Editing a nanobody against Ignicoccus hospitalis HypA

The starting design is a nanobody (VHH) with no reliably predicted position on its target, the hydrogenase maturation factor HypA from Ignicoccus hospitalis. Nothing is measured in a lab: every structure is predicted, and each effect is called from the computed interface.

Target sequence: MHEASYALTIVDTVMEALKKEGLENVKVTKVIIKIGELSLVDPVALRNAFEAYSLGSPLEGAELEIEVVPSKFVCKRCGHEWTFKDVYPELKANIPVIHLYPHLVKDLLKCPKCNSSEVEIVQGTEFVIEGFEYQESNE

Starting design: EVQLVESGGGVVQPGGSLRLSCVASRIGRNLLSMAWYRQTPGNQRDWLATITLRGSTNYADSVKGRFTVSRDNAKNTVYLQMNSLRPEDTALYYCRDEIFDYWGQGTLVTVSS

Structure prediction before any mutation:
């Protein structure tokens, strides 16, 4: 499961950071990530996997804050730039929805201006663990 | 979105002092182990100093005794105090998150006679 692999990486990375910084007796309250919308990650599935992998660790019960980076494309042939929302403006939402429409991704790989398939993905493939918040366990 | 923002650069005479600051732009994110680097045109970034979350410090030989790294965790800020500045200290100065590998955009220091 794609979400499970991301979740494991997040937990392992934060656990390694805690060890390196000498934060053995803390409660992690939030983990912050940046992920590209073209990952097609279902945020609910990712949060569920993160919760499962966090059990029994300093991360147990932590919020996973997911910042989704919108996709952006450029045509190598004519230089036109577009986003998912440029092509599908009717699918505007306050939350990321591209994972519900994976069949539409192929249309993003064709220039809406000149119909060329010579397309570069400029953003939307990121996966970055930005940091975490914690509390001291024993005041 | 998390950004590191350096400030405090400027123009100073040789022998002068400057204090650089580095802050995370996002409220609530803790700074962990941090470092300072500098870069001149056409060269790689040179490591200058590191400070851990607990305040342990380490310095490059080229700046030891002249530069001091410090932090104020209540303000989520790391500082570089630069004393006895020389023309060869002219560079773009960056802070870096040593844990999650972020860089700021840098702040320019010019030491001119």
């Amino acid at each position: 499961m794609h979400e499970a692999s991301y979740a494991l990486t997040i937990v392992d990375t934060v656990m390694e950071a805690l060890k390196k910084e000498g934060l053995e007796n803390v409660k992690v309250t939030k983990v912050i990530i940046k992920i590209g919308e073209l990952s097609l990650v279902d945020p609910v599935a990712l949060r569920n996997a993160f919760e499962a992998y966090s059990l029994g660790s300093p991360l147990e019960g932590a919020e996973l804050e997911i910042e989704v980076v919108p996709s952006k494309f450029v045509c190598k042939r004519c230089g036109h730039e577009w986003t998912f929302k440029d092509v599908y403006p009717e699918l505007k939402a306050n939350i990321p929805v591209i994972h519900l429409y994976p069949h539409l991704v192929k249309d993003l790989l064709k220039c809406p201006k000149c119909n060329s398939s010579e397309v570069e993905i400029v953003q939307g493939t990121e996966f970055v663990i930005e940091g975490f918040e914690y509390q001291e366990s024993n005041e | 979105e998390v950004q590191l923002v350096e400030s405090g650069g400027g123009v100073v005479q040789p022998g002068g002092s400057l204090r650089l600051s580095c802050v995370a732009s996002r409220i609530g994110r803790n700074l962990l182990s941090m470092a300072w680097y500098r870069q001149t045109p056409g060269n790689q970034r040179d490591w200058l100093a590191t400070i851990t979350l607990r305040g342990s410090t380490n310095y490059a030989d080229s700046v030891k005794g002249r530069f001091t790294v410090s932090r104020d965790n209540a303000k989520n800020t790391v500082y570089l105090q630069m004393n006895s500045l020389r023309p060869e200290d002219t560079a773009l100065y960056y802070c870096r998150d040593e844990i999650f590998d972020y860089w700021g955009q840098g702040t320019l220091v010019t030491v001119s006679s």

Numbering runs sequentially along each chain and follows no antibody scheme. Each variant is made from and compared with the best design so far, called the working design.

With R54Y in CDR2, the binder is predicted to hold the target less firmly. A flexible, positive side chain becomes a neutral aromatic one, but neither version docks clearly enough to show why that hurts. Arg54 stays.

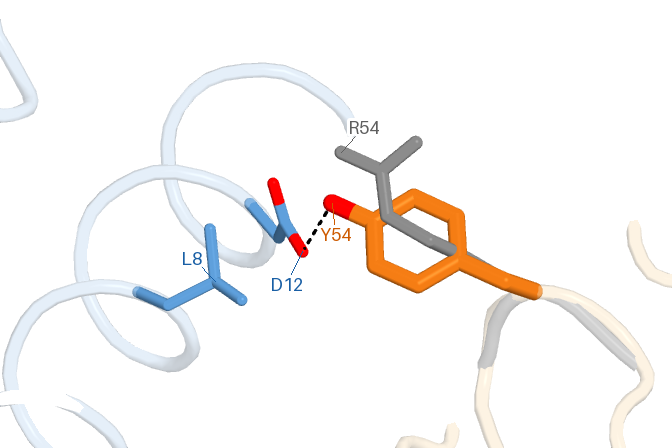
R54Y near target Leu8 and Asp12, with the old binder laid onto the new pose; close-ups show old side chains in gray, new ones in orange and target residues in blue. Only one of the repeated predictions is pictured each time, with dashes for its possible hydrogen bonds; the text follows the consensus of the predictions, so the two can differ.

Checked in silico, R54Q with F100M looks like a downgrade. CDR2 loses a charge and CDR3 an aromatic ring. The pose remains uncertain, the two effects cannot be separated, and both edits are dropped.

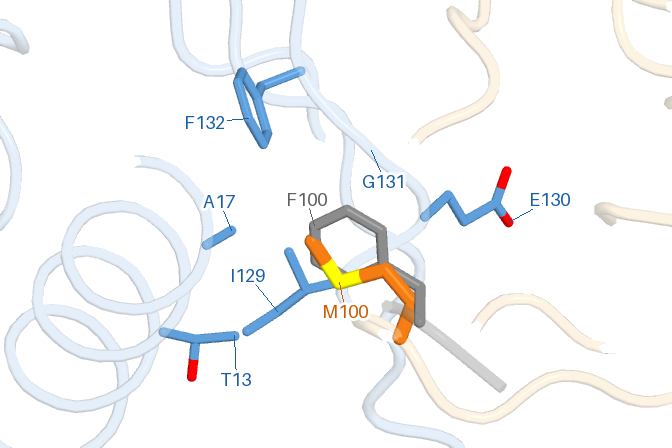
F100M with target Thr13, Ala17 and Ile129 to Phe132.

For the S33T and F100Y variant, predicted binding is weaker than that of the working design. The additions are small, a methyl in CDR1 and a hydroxyl in CDR3, and no dependable contacts explain the loss. Neither is kept.

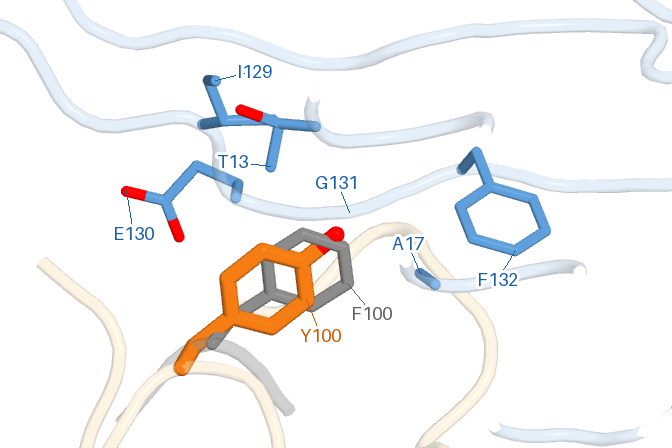
F100Y with target Thr13, Ala17 and Ile129 to Phe132.

With N30F and F100E, the modelled hold on the target loosens. CDR1 trades a polar amide for a hydrophobic ring, while CDR3 trades a ring for a negative charge. The binder still has no settled position, and the pair is set aside.

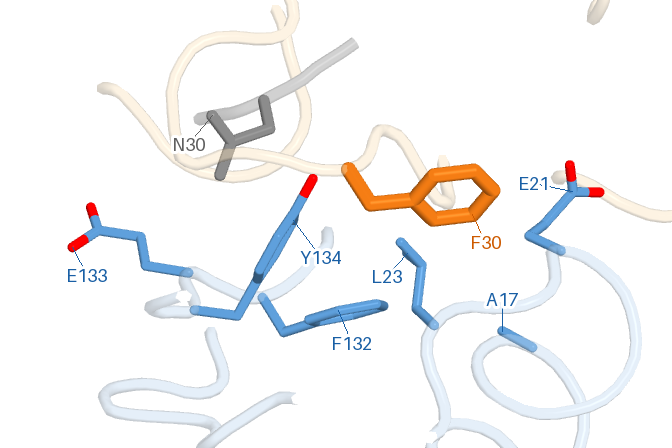
N30F with target Ala17, Glu21, Leu23 and Phe132 to Tyr134.

R26H, checked computationally, looks like a step down. Histidine is shorter than arginine and mostly neutral, so reach or charge may matter at this CDR1 position, though the placement is too uncertain to tell. Arg26 stays.

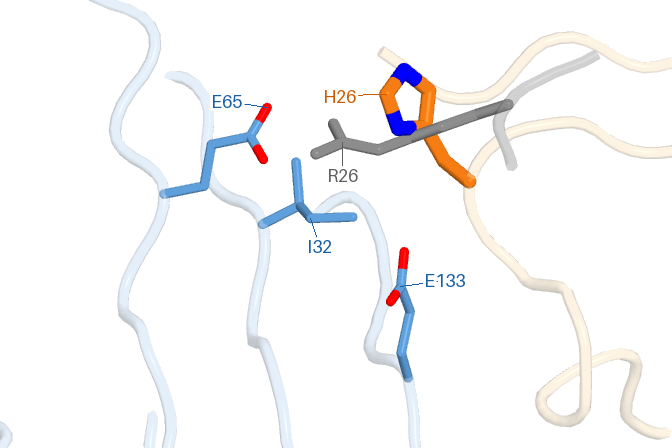
R26H near target Ile32, Glu65 and Glu133, with the old binder laid onto the new pose.

Next is R54P with I99W, whose computed binding falls below that of the working design. Proline restricts the CDR2 backbone and tryptophan adds bulk to CDR3. Without a trustworthy pose the cause stays open, and both are discarded.

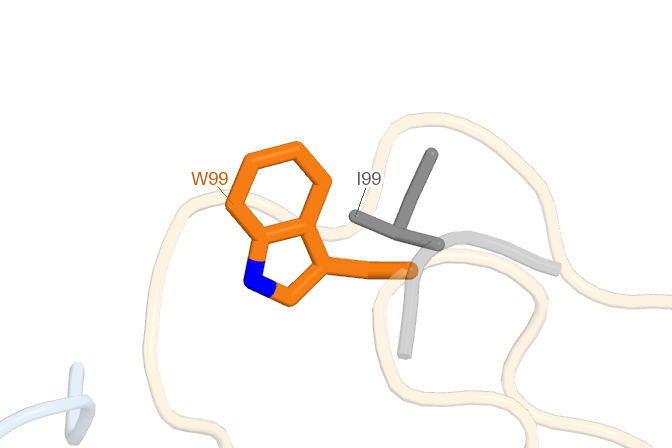
I99W, with the old binder laid onto the new pose and no target residue near enough to draw.

With I99K, the binder is expected to grip the target less firmly. This CDR3 position may prefer a branched hydrocarbon to a long, charged side chain, but there are no reliable contacts to confirm it. The edit is dropped.

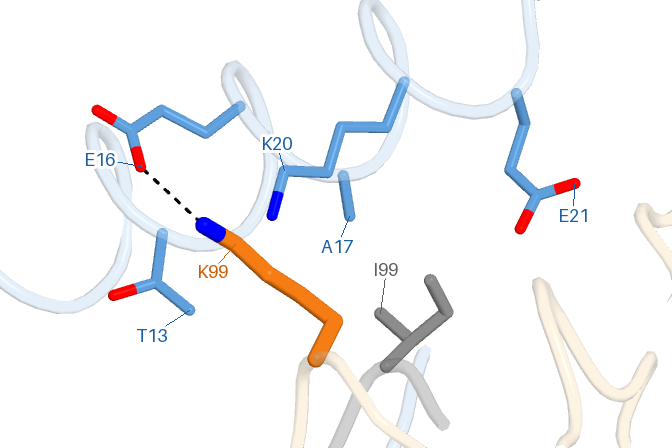
I99K with target Thr13, Glu16, Ala17, Lys20 and Glu21.

In silico, L32M with I99F comes out as a downgrade. Both positions stay hydrophobic, with a more flexible chain in CDR1 and a larger ring in CDR3. Docking remains unresolved and offers no explanation, and neither edit is retained.

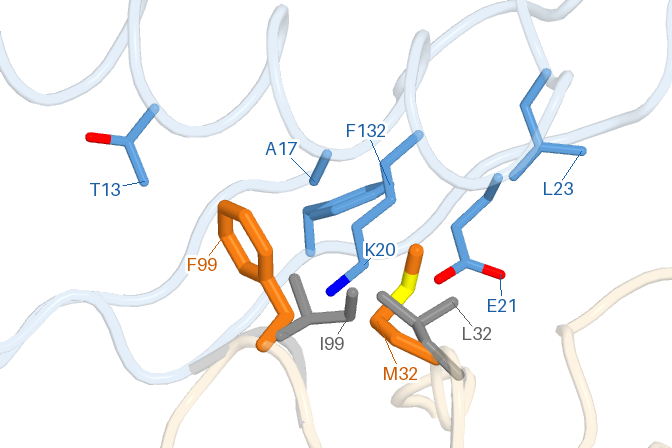
I99F and L32M with target Thr13, Ala17, Lys20, Glu21, Leu23 and Phe132.

The R29Y and L53F variant has weaker predicted binding than the working design. Aromatic rings replace a charge in CDR1 and an aliphatic side chain in CDR2 without giving the binder a definite position. Both are left behind.

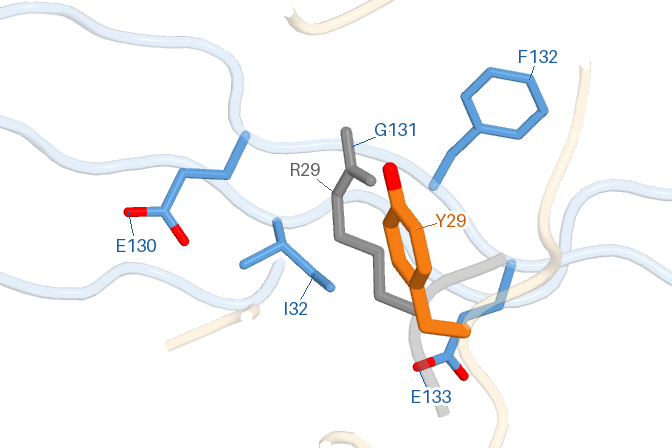
R29Y with target Ile32 and Glu130 to Glu133.

With G28R and R29H, the binder is modelled as holding less firmly. The pair shifts an arginine one place along CDR1 and removes a flexible glycine. No clear pose accounts for the result, and the starting sequence remains the working design.

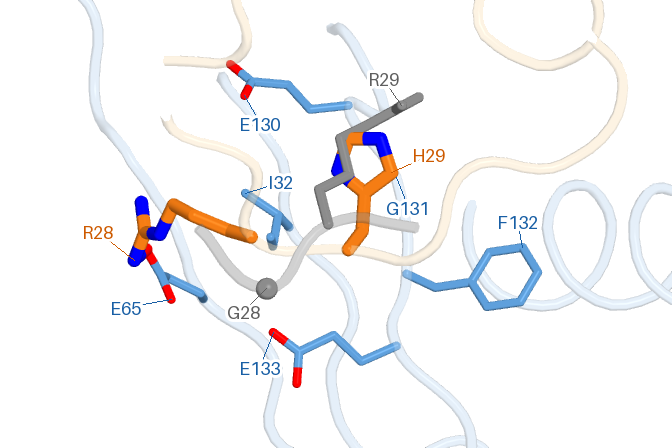
R29H and G28R with target Ile32, Glu65 and Glu130 to Glu133.

Checked in silico, L53A looks like an upgrade. The binder now takes a well-defined pose, in which Ala53 of CDR2 rests against the target's helical Glu21 and hydrogen-bonds to it through the binder backbone. Leucine has the same backbone, so the likely benefit is room: a lone methyl may let the loop approach more closely. L53A enters the working design.

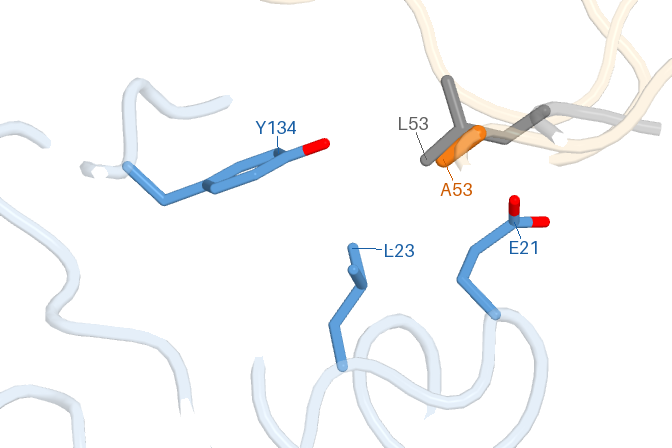
L53A with target Glu21, Leu23 and Tyr134.

For L32D with F100L, predicted binding is far weaker than that of the working design. Before the edits, binder Leu32 lies against target Glu21 and Phe132, and binder Phe100 covers target Ile129, Gly131 and Phe132. Afterwards the pose is no longer dependable. An acid beside Glu21 is plausibly repelled, and leucine may cover the strand less well than a ring, but their shares are unknown. Neither is kept.

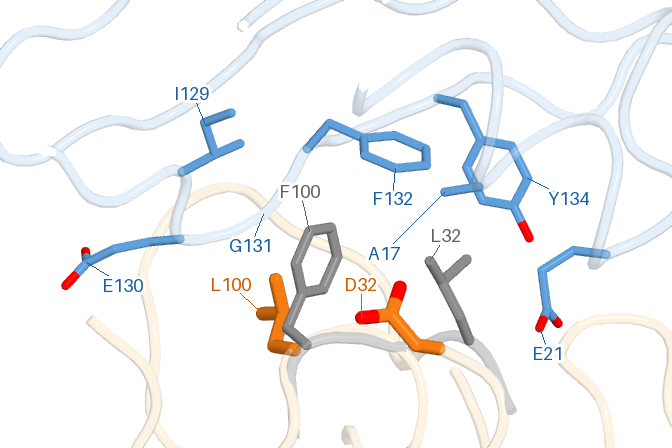
F100L and L32D, laid onto the earlier design's pose, near target Ala17, Glu21, Ile129 to Phe132 and Tyr134.

With S33N and Y102F, the binder is predicted to hold far less firmly, and its placement becomes uncertain. Binder Ser33 hydrogen-bonds to target Glu21 through both backbone and side chain, an arrangement the longer asparagine may not fit. Tyr102 in CDR3 only grazes target Val128, Ile129 and Glu130. That makes S33N the likelier cause, although it is not tested alone. Both edits are dropped.

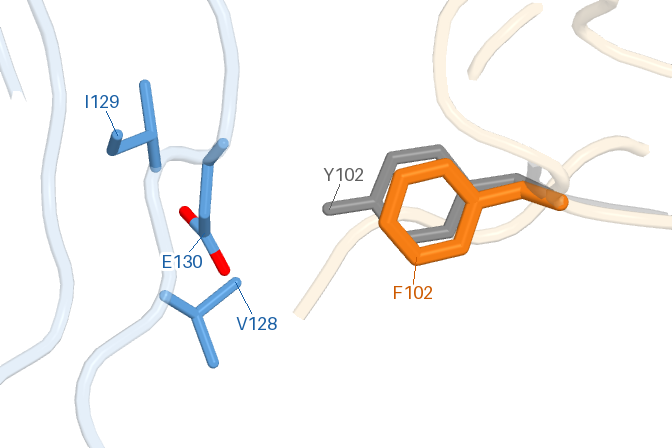
Y102F, laid onto the earlier design's pose, near target Val128, Ile129 and Glu130.

By computation, F100W with Y102R looks like a large upgrade. Binder Trp100 keeps the phenylalanine's contacts with target Ile129, Gly131 and Phe132 and adds Thr13, Ala17 and Glu130, so its larger ring system spans helix and strand. Where tyrosine hardly reached the target, binder Arg102 forms a salt bridge with Glu130 and a hydrogen bond to its backbone.

Elsewhere, binder Arg26 gains a salt bridge with target Glu133 while nearing the like-charged Lys30, and binder Asn30 loses its contacts with target Tyr134. Broader packing and better charge pairing could both contribute, and the two edits are carried forward together.

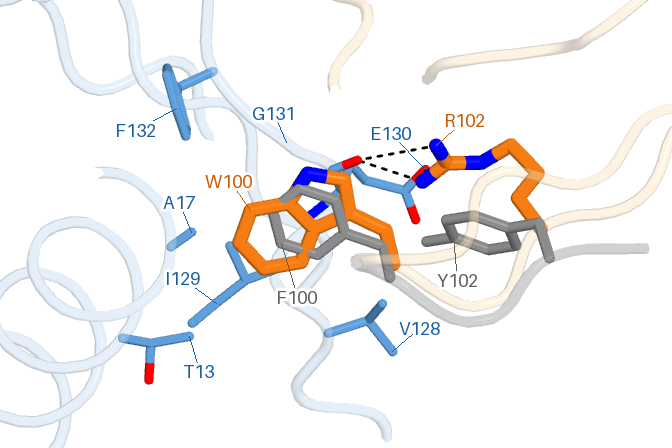
F100W and Y102R with target Thr13, Ala17 and Val128 to Phe132.

The variant carrying G28K and T52G has far weaker computed binding than the working design. Before and after, binder position 28 only brushes target Glu133 and position 52 only brushes target Glu21, so direct contacts explain little. Other contacts shift: binder Val2 and Arg26 lose packing against target Glu130 and Ile32 respectively, binder Arg29 takes up both, and binder Asn30 regains its bond to target Tyr134. Removing one glycine and adding another may alter the shapes the loops prefer. Neither edit is kept.

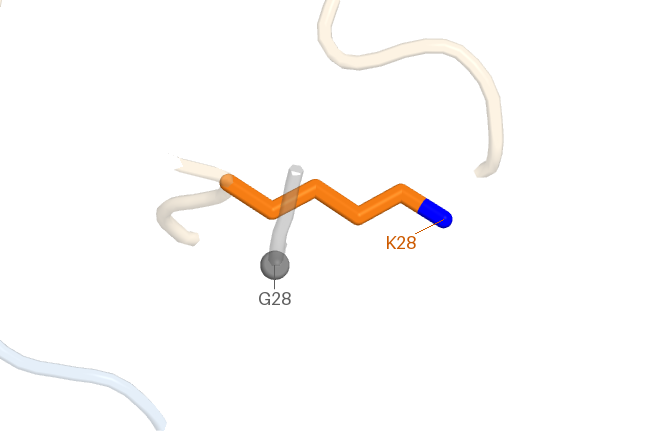
G28K, with the old binder laid onto the new pose and no target residue near enough to draw.

With N30Y and I99V, the binder is predicted to hold the target more firmly. Binder Asn30 hydrogen-bonds to the backbone of target Phe132, whereas Tyr30 bonds to the backbone of Glu130 and lies over Glu130 and Gly131. Glycine leaves the strand surface open, which probably suits a flat ring. Binder Val99 keeps the isoleucine's contact with target Glu21 but gives up Lys20. Binder Val2 also loses packing against target Glu130, and binder Arg29 its salt bridge with target Glu136. Neither edit can be credited alone, and both join the working design.

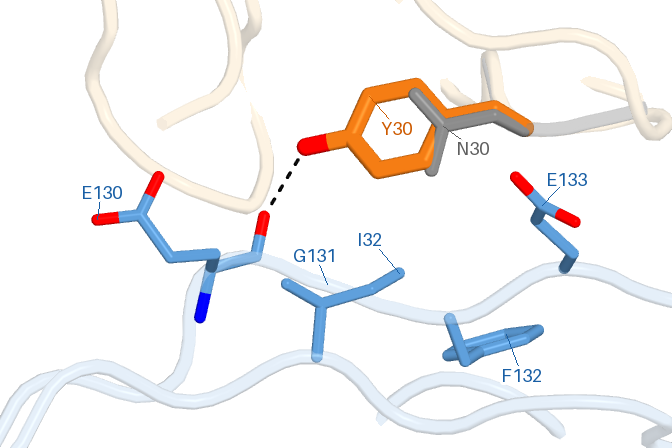
N30Y with target Ile32 and Glu130 to Glu133.

Checked in silico, Y30D looks like a large downgrade. The tyrosine's contacts with target Glu130 and Gly131 give way to hydrogen bonds with the backbone of Phe132 and Tyr134 and packing against Glu133 and Tyr134. Binder Glu1 and Val2 also lose backbone hydrogen bonds to target Glu67 and Glu130. The new bonds apparently cannot make up for removing the ring and placing an acid beside target Glu133. Tyr30 stays.

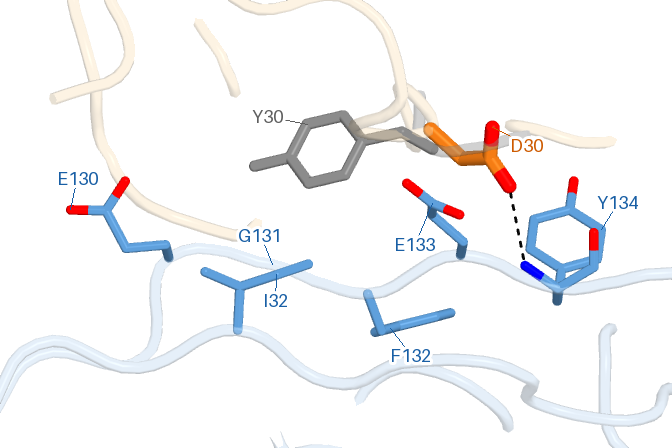
Y30D with target Ile32 and Glu130 to Tyr134.

The best design overall carries N30Y, L53A, I99V, F100W and Y102R. Its predicted binding is far stronger than that of the start, and its interface is modelled with confidence.

Final design: EVQLVESGGGVVQPGGSLRLSCVASRIGRYLLSMAWYRQTPGNQRDWLATITARGSTNYADSVKGRFTVSRDNAKNTVYLQMNSLRPEDTALYYCRDEVWDRWGQGTLVTVSS

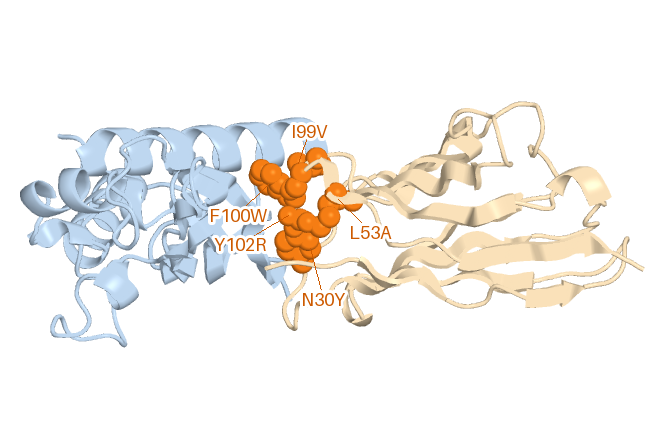
The final complex, with the target pale blue, the binder pale orange and side chains that differ from the start as orange spheres.

The predictions favor a binder that engages both the target helix bearing Thr13, Ala17 and Glu21 and the strand from Ile129 to Tyr134. Tryptophan at binder position 100 bridges the two, Arg102 pairs with target Glu130, and Tyr30 offers the strand a ring and a hydrogen bond, though each arrived with a second edit. Binder Arg26 supplies a long, positive side chain for target Glu65 and Glu133. Around target Glu21, the models favor a small residue at binder position 53, a short hydrogen-bonding serine at 33, and aliphatic side chains at 32 and 99, with binder Arg54 bonding to the backbone of target Gly22 nearby.

The clearest things to avoid are an acid at binder position 30 and leucine's bulk at 53. Replacing Arg26 or Arg54, or putting lysine at 99, is also disfavored, at least in the starting design. Paired edits add more tentative warnings against an acid at 32, a larger residue at 33, a nonaromatic one at 100, and adding or removing glycines in the loops.